The binder covered a largely helical surface of an ankyrin protein from Fragilariopsis cylindrus CCMP1102, where leucines, isoleucines and a tyrosine lay among a few charged side chains.

Target sequence: MGVFKKEDIQRYELLDRLFNYADTRFRFLIEWDPSSLFHRINSGWLPLHLAASESSIRGFRLVFEAGIRYFPNKKGICLLFTTDGYDDTPFQEACGRFGYEEVMKSVEDTLIRNSDTPINTTEALIMAAIDENIHLDCVYFLLRRQPDILHTLLSSKHATVTAMTVDSSTSKAINNNRDSEKRKRKRGI

Starting binder: DLIDELYELDERLMDLQEQIIELEKEADDDDDDDDNKAYLKAAKRQFYTVLSRFRSAIRERVLSQ

Predicted complex (target, then binder):
């Protein structure tokens, strides 16, 4: 009855250490206790710091996606820009290891796939500039996320671009079945 | 002009990021070159100095509207 060998047992133990081997097991552990994403270890490291420094780009993406999915308000996105005891963020560490383009693609794809919390990049940049508690890495991330963001921001100082949320809230009375989460088809026109 | 400054700062940030990427590649190729580590640290410091000014300039522009 030796279905598992000693090598198999060691393989399973490695699954728990570095987020490197099995997506399903990591997802199960986080679904069990999502608050673990905010637990700091040694020198102030979050799981996302550990993934950025010691895992693959896939492992980094999985940890980041869990934060976005289980904490869709600004808490989840803030994990990407949280400093450790050496003042490094997971975003900066990931960029150093995986390259800026790969990290940006991974982060952007994750945000799109979890579009129940869509971010207007121009409005987010304005908020990041006004709120000094937002890490500078967030500012640079938003600046690169949309190629024309600076032109859009500087051209769109009119109220028309930042149309009042009241108008959008008024259309909330028009209920439609949203698919792909944030494809808002207000009024079905 | 604040708008011109914002575009100049944006270009500076891209140049500094490219410089940092190059220095990080050299760190992988070299056997713990201490001068390279010092250049990398200085480049990162300058990047955040420029980024801090960029954020302040955005705030100035937005709040003055």
């Amino acid at each position: 009855m030796g279905v598992f060998k000693k090598e198999d047992i060691q393989r399973y133990e490695l699954l728990d250490r570095l987020f490197n081997y099995a997506d399903t097991r990591f997802r199960f552990l986080i679904e069990w206790d999502p608050s673990s994403l905010f637990h700091r270890i040694n020198s102030g490291w979050l799981p996302l710091h550990l993934a950025a420094s010691e895992s693959s780009i896939r492992g980094f993406r999985l940890v980041f996606e869990a934060g976005i999915r289980y904490f869709p308000n600004k808490k989840g996105i803030c994990l990407l820009f949280t400093t450790d005891g050496y003042d490094d963020t997971p975003f900066q560490e990931a960029c150093g290891r995986f390259g800026y383009e790969e990290v940006m693609k991974s982060v952007e794809d994750t945000l799109i796939r979890n579009s129940d919390t869509p971010i207007n990049t121009t409005e987010a940049l304005i908020m990041a500039a006004i709120d000094e508690n937002i890490h500078l890495d967030c500012v640079y991330f938003l600046l690169r996320r949309q190629p024309d963001i600076l032109h859009t921001l500087l051209s769109s100082k009119h109220a028309t671009v930042t149309a009042m949320t009241v108008d959008s809230s008024t259309s909330k009375a028009i209920n439609n079945n949203r698919d792909s989460e944030k494809r808002k088809r207000k009024r079905g026109i | 002009d604040l708008i011109d400054e914002l575009y100049e700062l944006d270009e500076r940030l891209m140049d500094l990021q490219e410089q940092i990427i190059e220095l990080e590649k050299e760190a992988d190729d070299d056997d713990d070159d201490d001068d390279n580590k010092a250049y990398l640290k200085a480049a990162k410091r300058q990047f955040y100095t420029v980024l801090s000014r960029f954020r302040s300039a955005i705030r100035e522009r937005v709040l003055s509207q």

The binder laid two helices against this surface. It had 65 residues, so every higher residue number belongs to the target. Each candidate carried one or more swaps and was compared with the best design up to that point, called the parent sequence. All structures and outcomes were computed, not measured in an assay.

The first candidate, M14W/Y48T/R59D, scored far below the parent sequence. The binder's Met14 had rested against the target's Arg144, Tyr48 had hydrogen-bonded to Gln92 and Asp137, and Arg59 had bonded to the backbone of Ala129. Threonine probably lacked tyrosine's reach, but no reliable complex emerged, and the blame could not be divided.

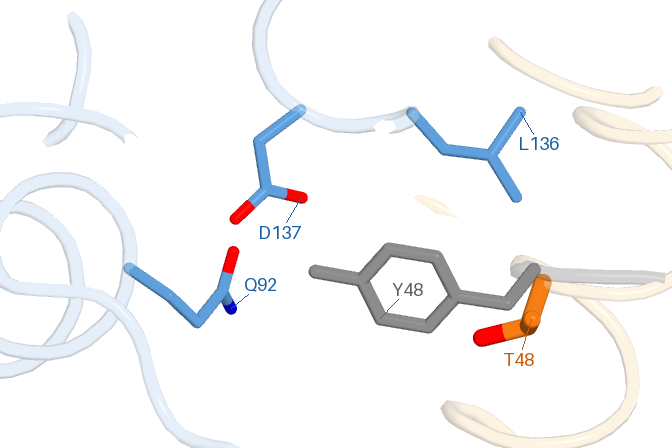
Y48T on the parent's pose near Gln92, Leu136 and Asp137, with the old side chain gray, the new one orange and target residues blue. In every panel, a dashed line is a polar contact in that particular model; only those that persist from model to model count as bonds in the text.

R61W left predicted affinity about the same. On the binder's second helix, Arg61 had touched the target's Leu154, and the broad tryptophan ring reached Leu153 as well. Neither this nor new hydrogen bonds from the first helix brought a clear gain, so the swap was not kept.

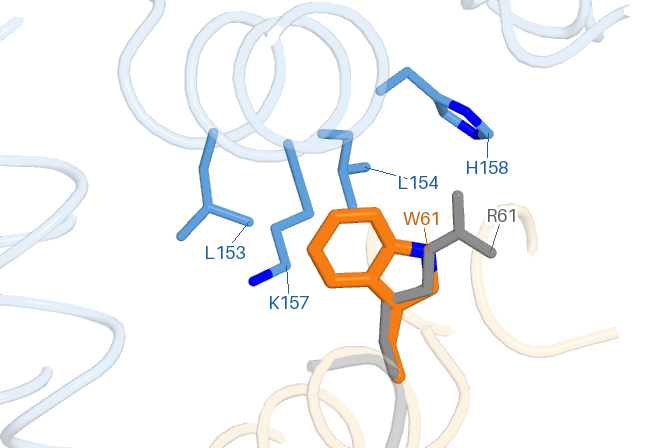
R61W near the target's Leu153, Leu154, Lys157 and His158.

R55L was expected to hurt badly. Arg55, on the second helix, had lain across the target's Ala129, Leu136 and Val139 and hydrogen-bonded to the backbone of Ile134. Leucine lost both that bond and Leu136, and the binder shifted. Even among nonpolar neighbours, the site apparently suited arginine's long chain and polar tip.

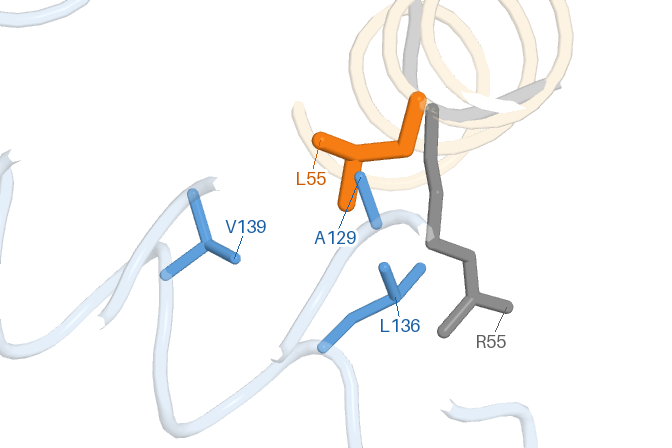
R55L near the target's Ala129, Leu136 and Val139.

With I3P/D10S/R61Y, predicted affinity was much lower. Pro3 left the target's Leu154, Ser10 lacked aspartate's salt bridge to Arg144, and Tyr61 lay against Val161 as the binder moved. The broken charge pair was a plausible cause, though it was not tested alone.

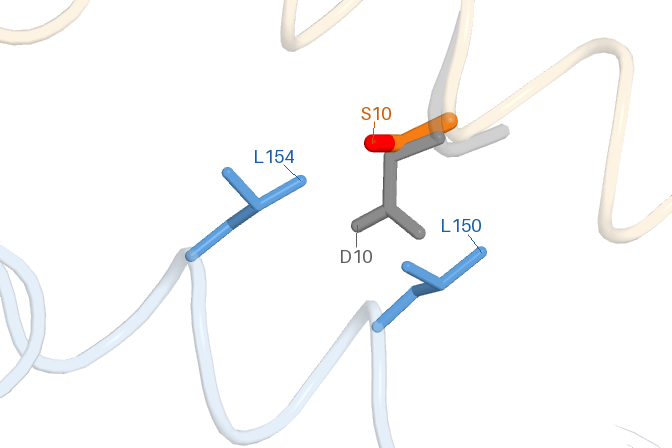
D10S near the target's Leu150 and Leu154.

Y7R scored above the parent sequence and replaced it. Tyr7, on the first helix, had sat against the target's Leu150 and Leu154, whereas arginine only grazed Leu150 and His151. Elsewhere, the binder's Leu2 reached Leu154, Tyr48 reached His135 and Ile58 reached Leu125, while other contacts disappeared. The benefit may have come from this resettling more than from arginine's own contacts.

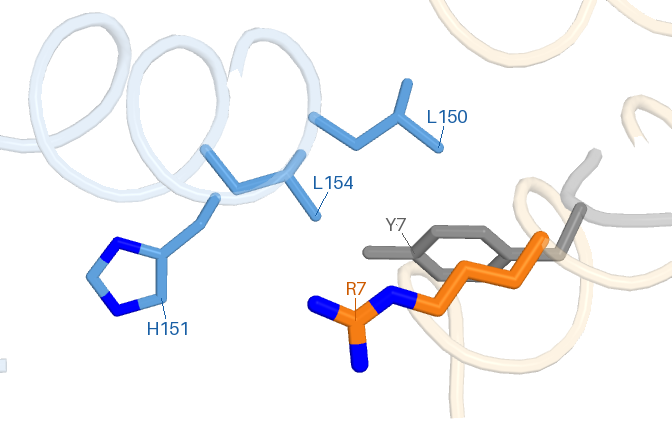
Y7R near the target's Leu150, His151 and Leu154.

D1S/Q17G/S52G was expected to help, and all three swaps were carried forward. The binder's residue 1 stayed clear of the target, Gly17 gave up most of glutamine's contact with Tyr140, and residue 52 still only brushed Leu136. The binder's Asp10 regained Leu143 and Ile3 met His151, but the contacts did not single out a helpful swap.

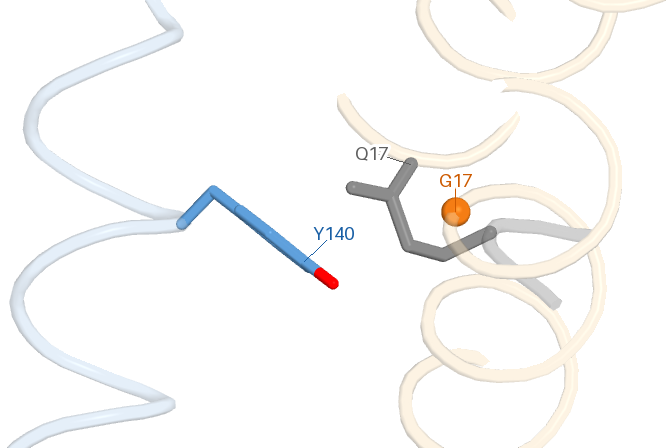
Q17G near the target's Tyr140.

Predicted affinity fell steeply with R7I/L51V/V62D, which gave no dependable binding position. The binder's Arg7 had been peripheral, but Leu51 had nestled among the target's Leu136, Val139 and Tyr140, and Val62 against Ile126 and Ile130. A shortened side chain at 51 and a charge beside the isoleucines could each have spoiled hydrophobic packing.

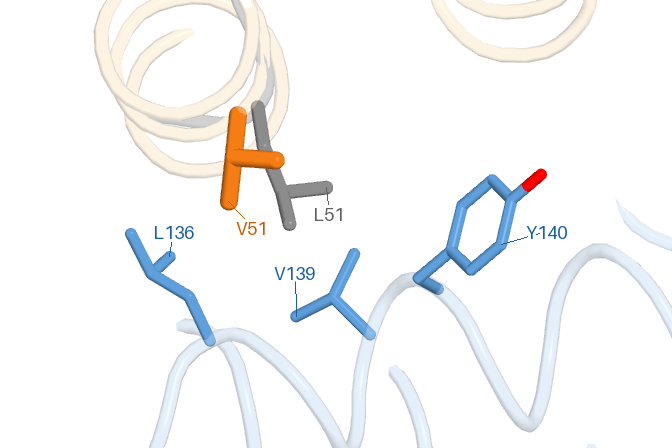
L51V on the parent's pose near the target's Leu136, Val139 and Tyr140.

F47I/L51M/R55K scored far below the parent sequence. These second-helix residues had together covered the target's Ala129, Leu136, Val139 and Tyr140. The swaps preserved hydrophobicity or charge, yet the binder could no longer be placed with confidence, suggesting that side-chain shape mattered somewhere in this cluster.

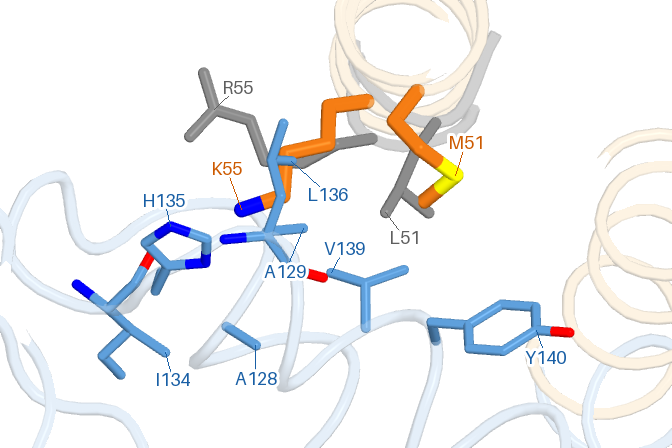
R55K and L51M on the parent's pose near the target's Ala129, Leu136, Val139 and Tyr140.

L2I/K41R/F54K was expected to hurt severely, and no convincing complex formed. The binder's Leu2 had touched Leu154, and Lys41 had made no lasting contact. Phe54, however, had sat among the target's Val139, Leu143 and Leu150. Burying a charged lysine there was the likeliest problem, although the swap was not isolated.

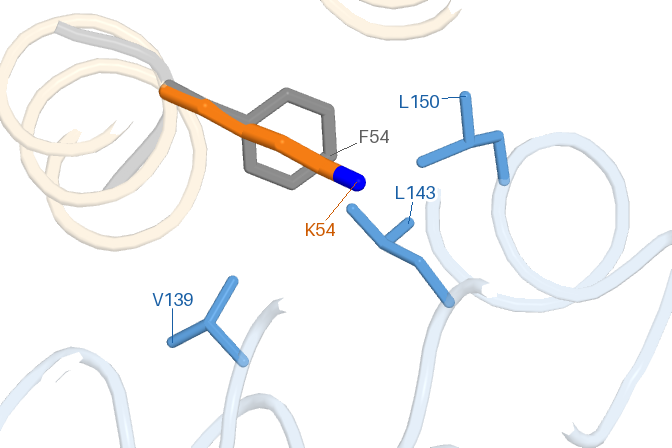
F54K on the parent's pose near the target's Val139, Leu143 and Leu150.

R7Y/K41R/V62I scored level with the parent sequence and was set aside. Tyr7 recovered its contacts with the target's Leu150 and Leu154, Arg41 stayed off the interface, and Ile62 kept Ile126 but lost Ile130. Since tyrosine returned at no net cost, arginine's earlier advantage at position 7 may have depended on the rest of the sequence.

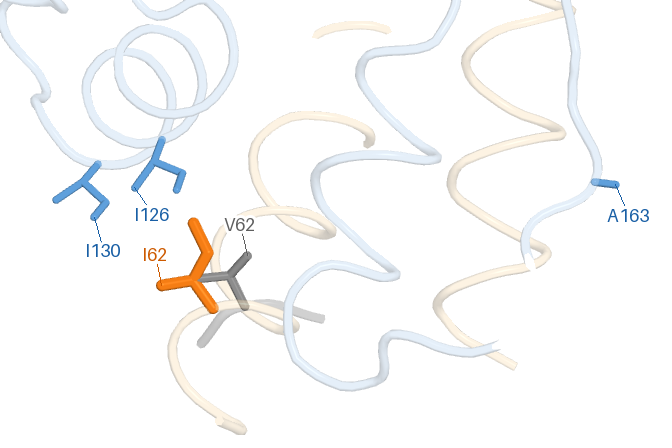
V62I near the target's Ile126, Ile130 and Ala163.

For D10G/Y48R/R61E, predicted affinity was far lower, with no trustworthy placement of the binder. Glycine removed the acid that had paired with the target's Arg144, arginine replaced the ring that had covered His135, Leu136 and Asp137, and glutamate took the position beside Leu154. Any of these could have contributed.

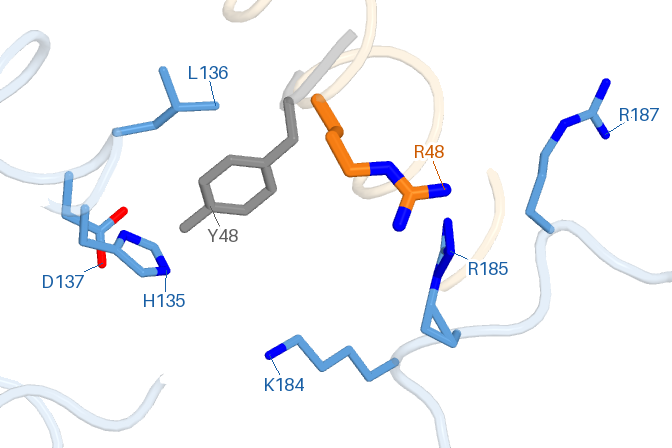
Y48R on the parent's pose near the target's His135, Leu136 and Asp137.

I3P alone was expected neither to help nor to hurt, and was not adopted. Proline kept isoleucine's contact with the target's Leu154 but lost His151, and the binder shifted, shedding some first-helix contacts. Proline is often tolerated in a helix's first turn, and this result made it a less likely culprit in I3P/D10S/R61Y.

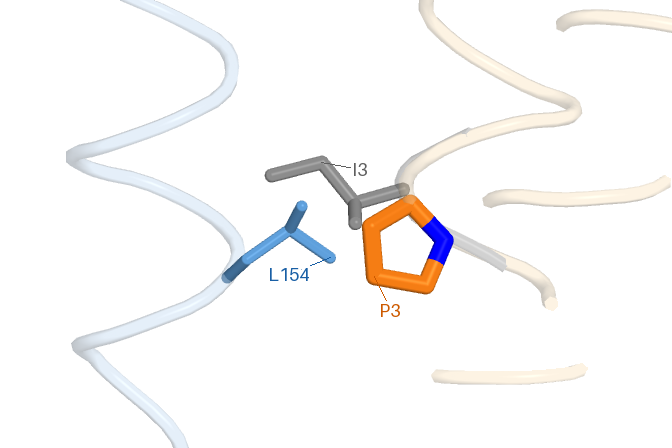
I3P near the target's Leu154.

Predicted affinity was essentially unchanged by L2Y, so leucine stayed. Both side chains leaned on the target's Leu154, though the binder moved and its Ile3 lost His151. This end of the first helix seemed to have room for a ring without rewarding one.

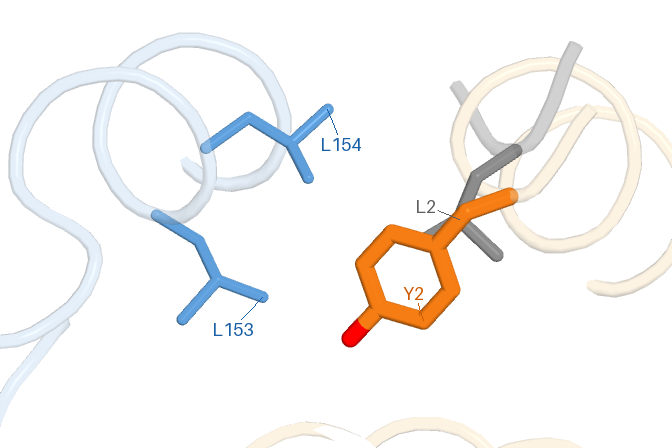
L2Y near the target's Leu153 and Leu154.

L13A/D29A/R61Y raised predicted affinity and became the parent sequence. Ala13 still touched the target's Tyr140, and position 29 remained away from the interface. Tyr61 kept Leu154 and added His158, while the binder shifted and its Phe54 gained Leu125. The ring may have suited those neighbours, but it could not take the credit: tryptophan there had been neutral, and R61Y had also appeared in a much poorer candidate.

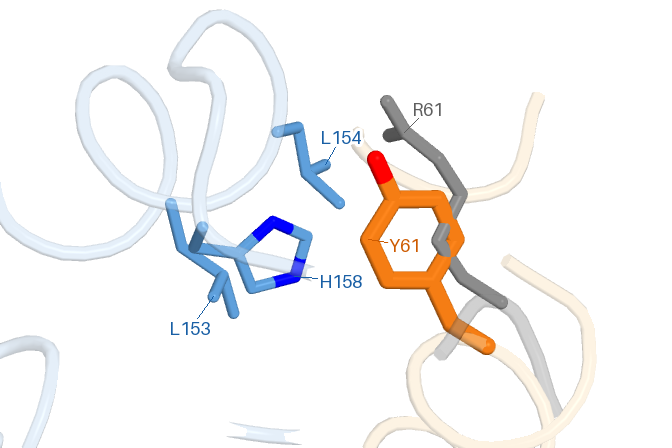
R61Y near the target's Leu153, Leu154 and His158.

I20Y/I58W/R59W scored below the parent sequence. Tyr20 skimmed the target's Gln92 and Tyr100. Trp58 kept isoleucine's contacts with Ala129 and Leu153, added Leu125 and Ile126, and hydrogen-bonded to the Leu125 backbone. Trp59 pressed on Ala129 and Ile130, which arginine had only grazed. The added contacts did not explain the decline, though the bulky rings may have pushed the binder into a poorer fit.

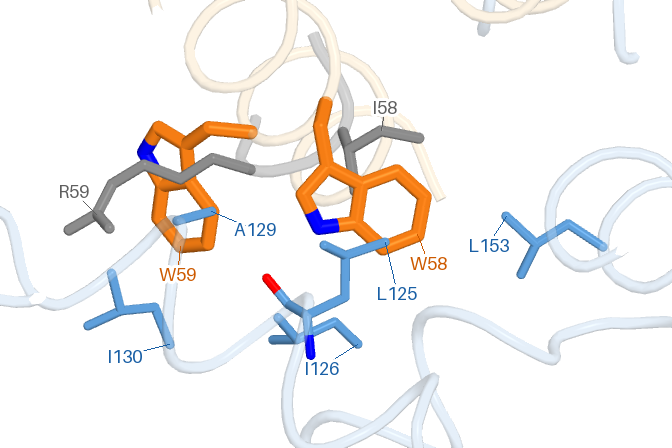
I58W and R59W near the target's Leu125, Ile126, Ala129, Ile130 and Leu153.

R45E made no appreciable difference to predicted affinity and was dropped. The binder shifted, but neither side chain at this second-helix position held a contact with the target, which probably explained why reversing the charge mattered so little.

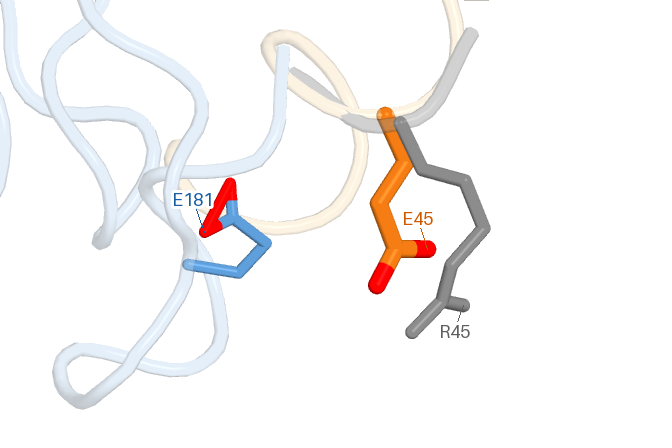
R45E with the target's Glu181.

F47L/L51V/R55M was expected to hurt greatly and yielded no credible complex. The binder's Phe47 and Leu51 had both met the target's Tyr140, with Leu51 and Arg55 sharing Leu136. The swaps removed a ring, shortened a side chain and erased a charge. Given the R55L result, losing arginine was a reasonable suspect, but not the only one.

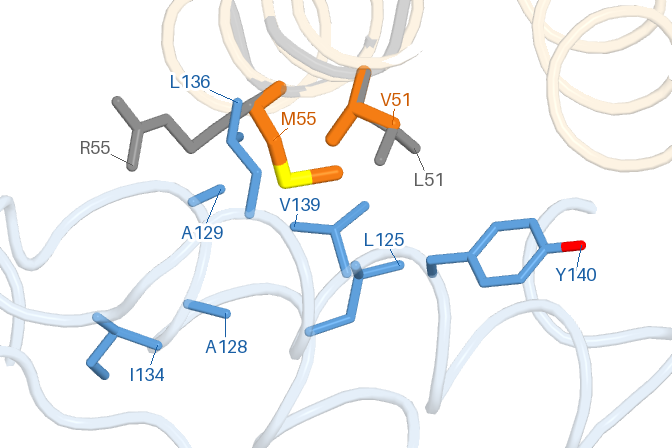
R55M and L51V on the parent's pose near the target's Ala129, Leu136, Val139 and Tyr140.

G17D scored about the same as the parent sequence and was not retained. Where glycine had hardly reached the target's Tyr140, aspartate lay against it and formed a hydrogen bond, and the binder shifted. Such a bond replaces bonds to water, which may be why it brought no net benefit.

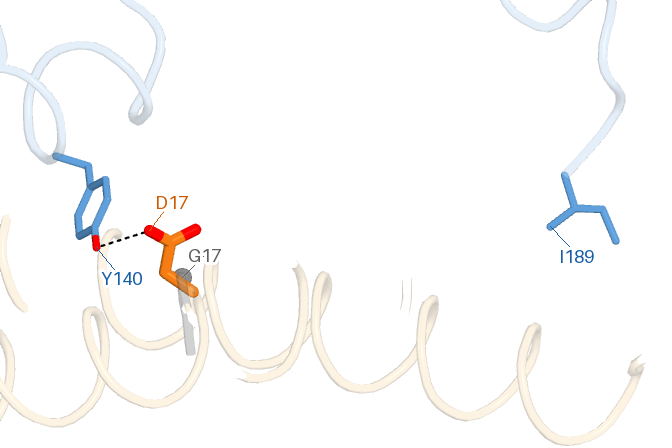
G17D with the target's Tyr140 and Ile189.

The best design overall therefore carried D1S/Y7R/L13A/Q17G/D29A/S52G/R61Y. Its predicted affinity was far higher than that of the starting binder, and its interface was modelled with confidence.

Final binder: SLIDELRELDERAMDLGEQIIELEKEADADDDDDDNKAYLKAAKRQFYTVLGRFRSAIREYVLSQ

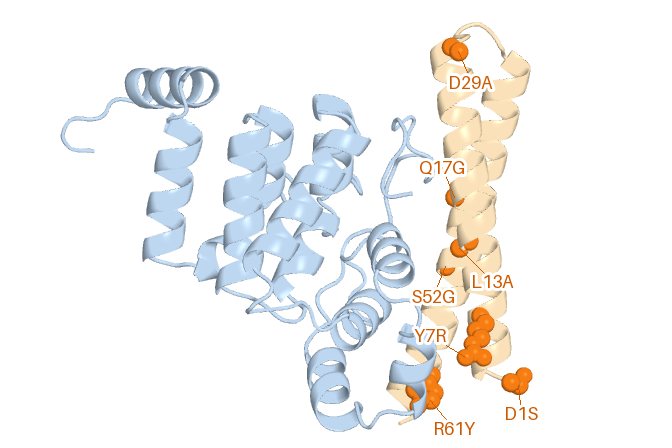
The whole final complex, with the target pale blue, the binder pale orange and side chains that differ from the start as orange spheres.

Against this target, the predictions favored a well-fitted, mostly hydrophobic face on the binder's second helix. Phe47 and Leu51 met the target's Tyr140, Tyr48 covered Leu136 and hydrogen-bonded to Asp137, and Phe54 sat among Leu125, Val139, Leu143 and Leu150. Medium-sized nonpolar side chains at 58 and 62 completed the face at Ala129, Leu153 and Ile126. Arginine at 55, lying across Ala129 and Leu136, had the most direct support, since replacing it alone with leucine was very costly. On the first helix, the better designs all kept Asp10 paired with the target's Arg144.

The binder's positions 2, 3, 17 and 45 were more forgiving, and position 61 accepted an aromatic ring beside Leu154. The predictions argued against charges at 54 or 62, reshaping residues 47, 48 and 51, removing the acid at 10, and crowding 58 and 59 with tryptophans, although each of these warnings came from combined swaps. They favored preserving the central fit while varying its edges, and additional contacts alone were no guarantee of a higher predicted affinity.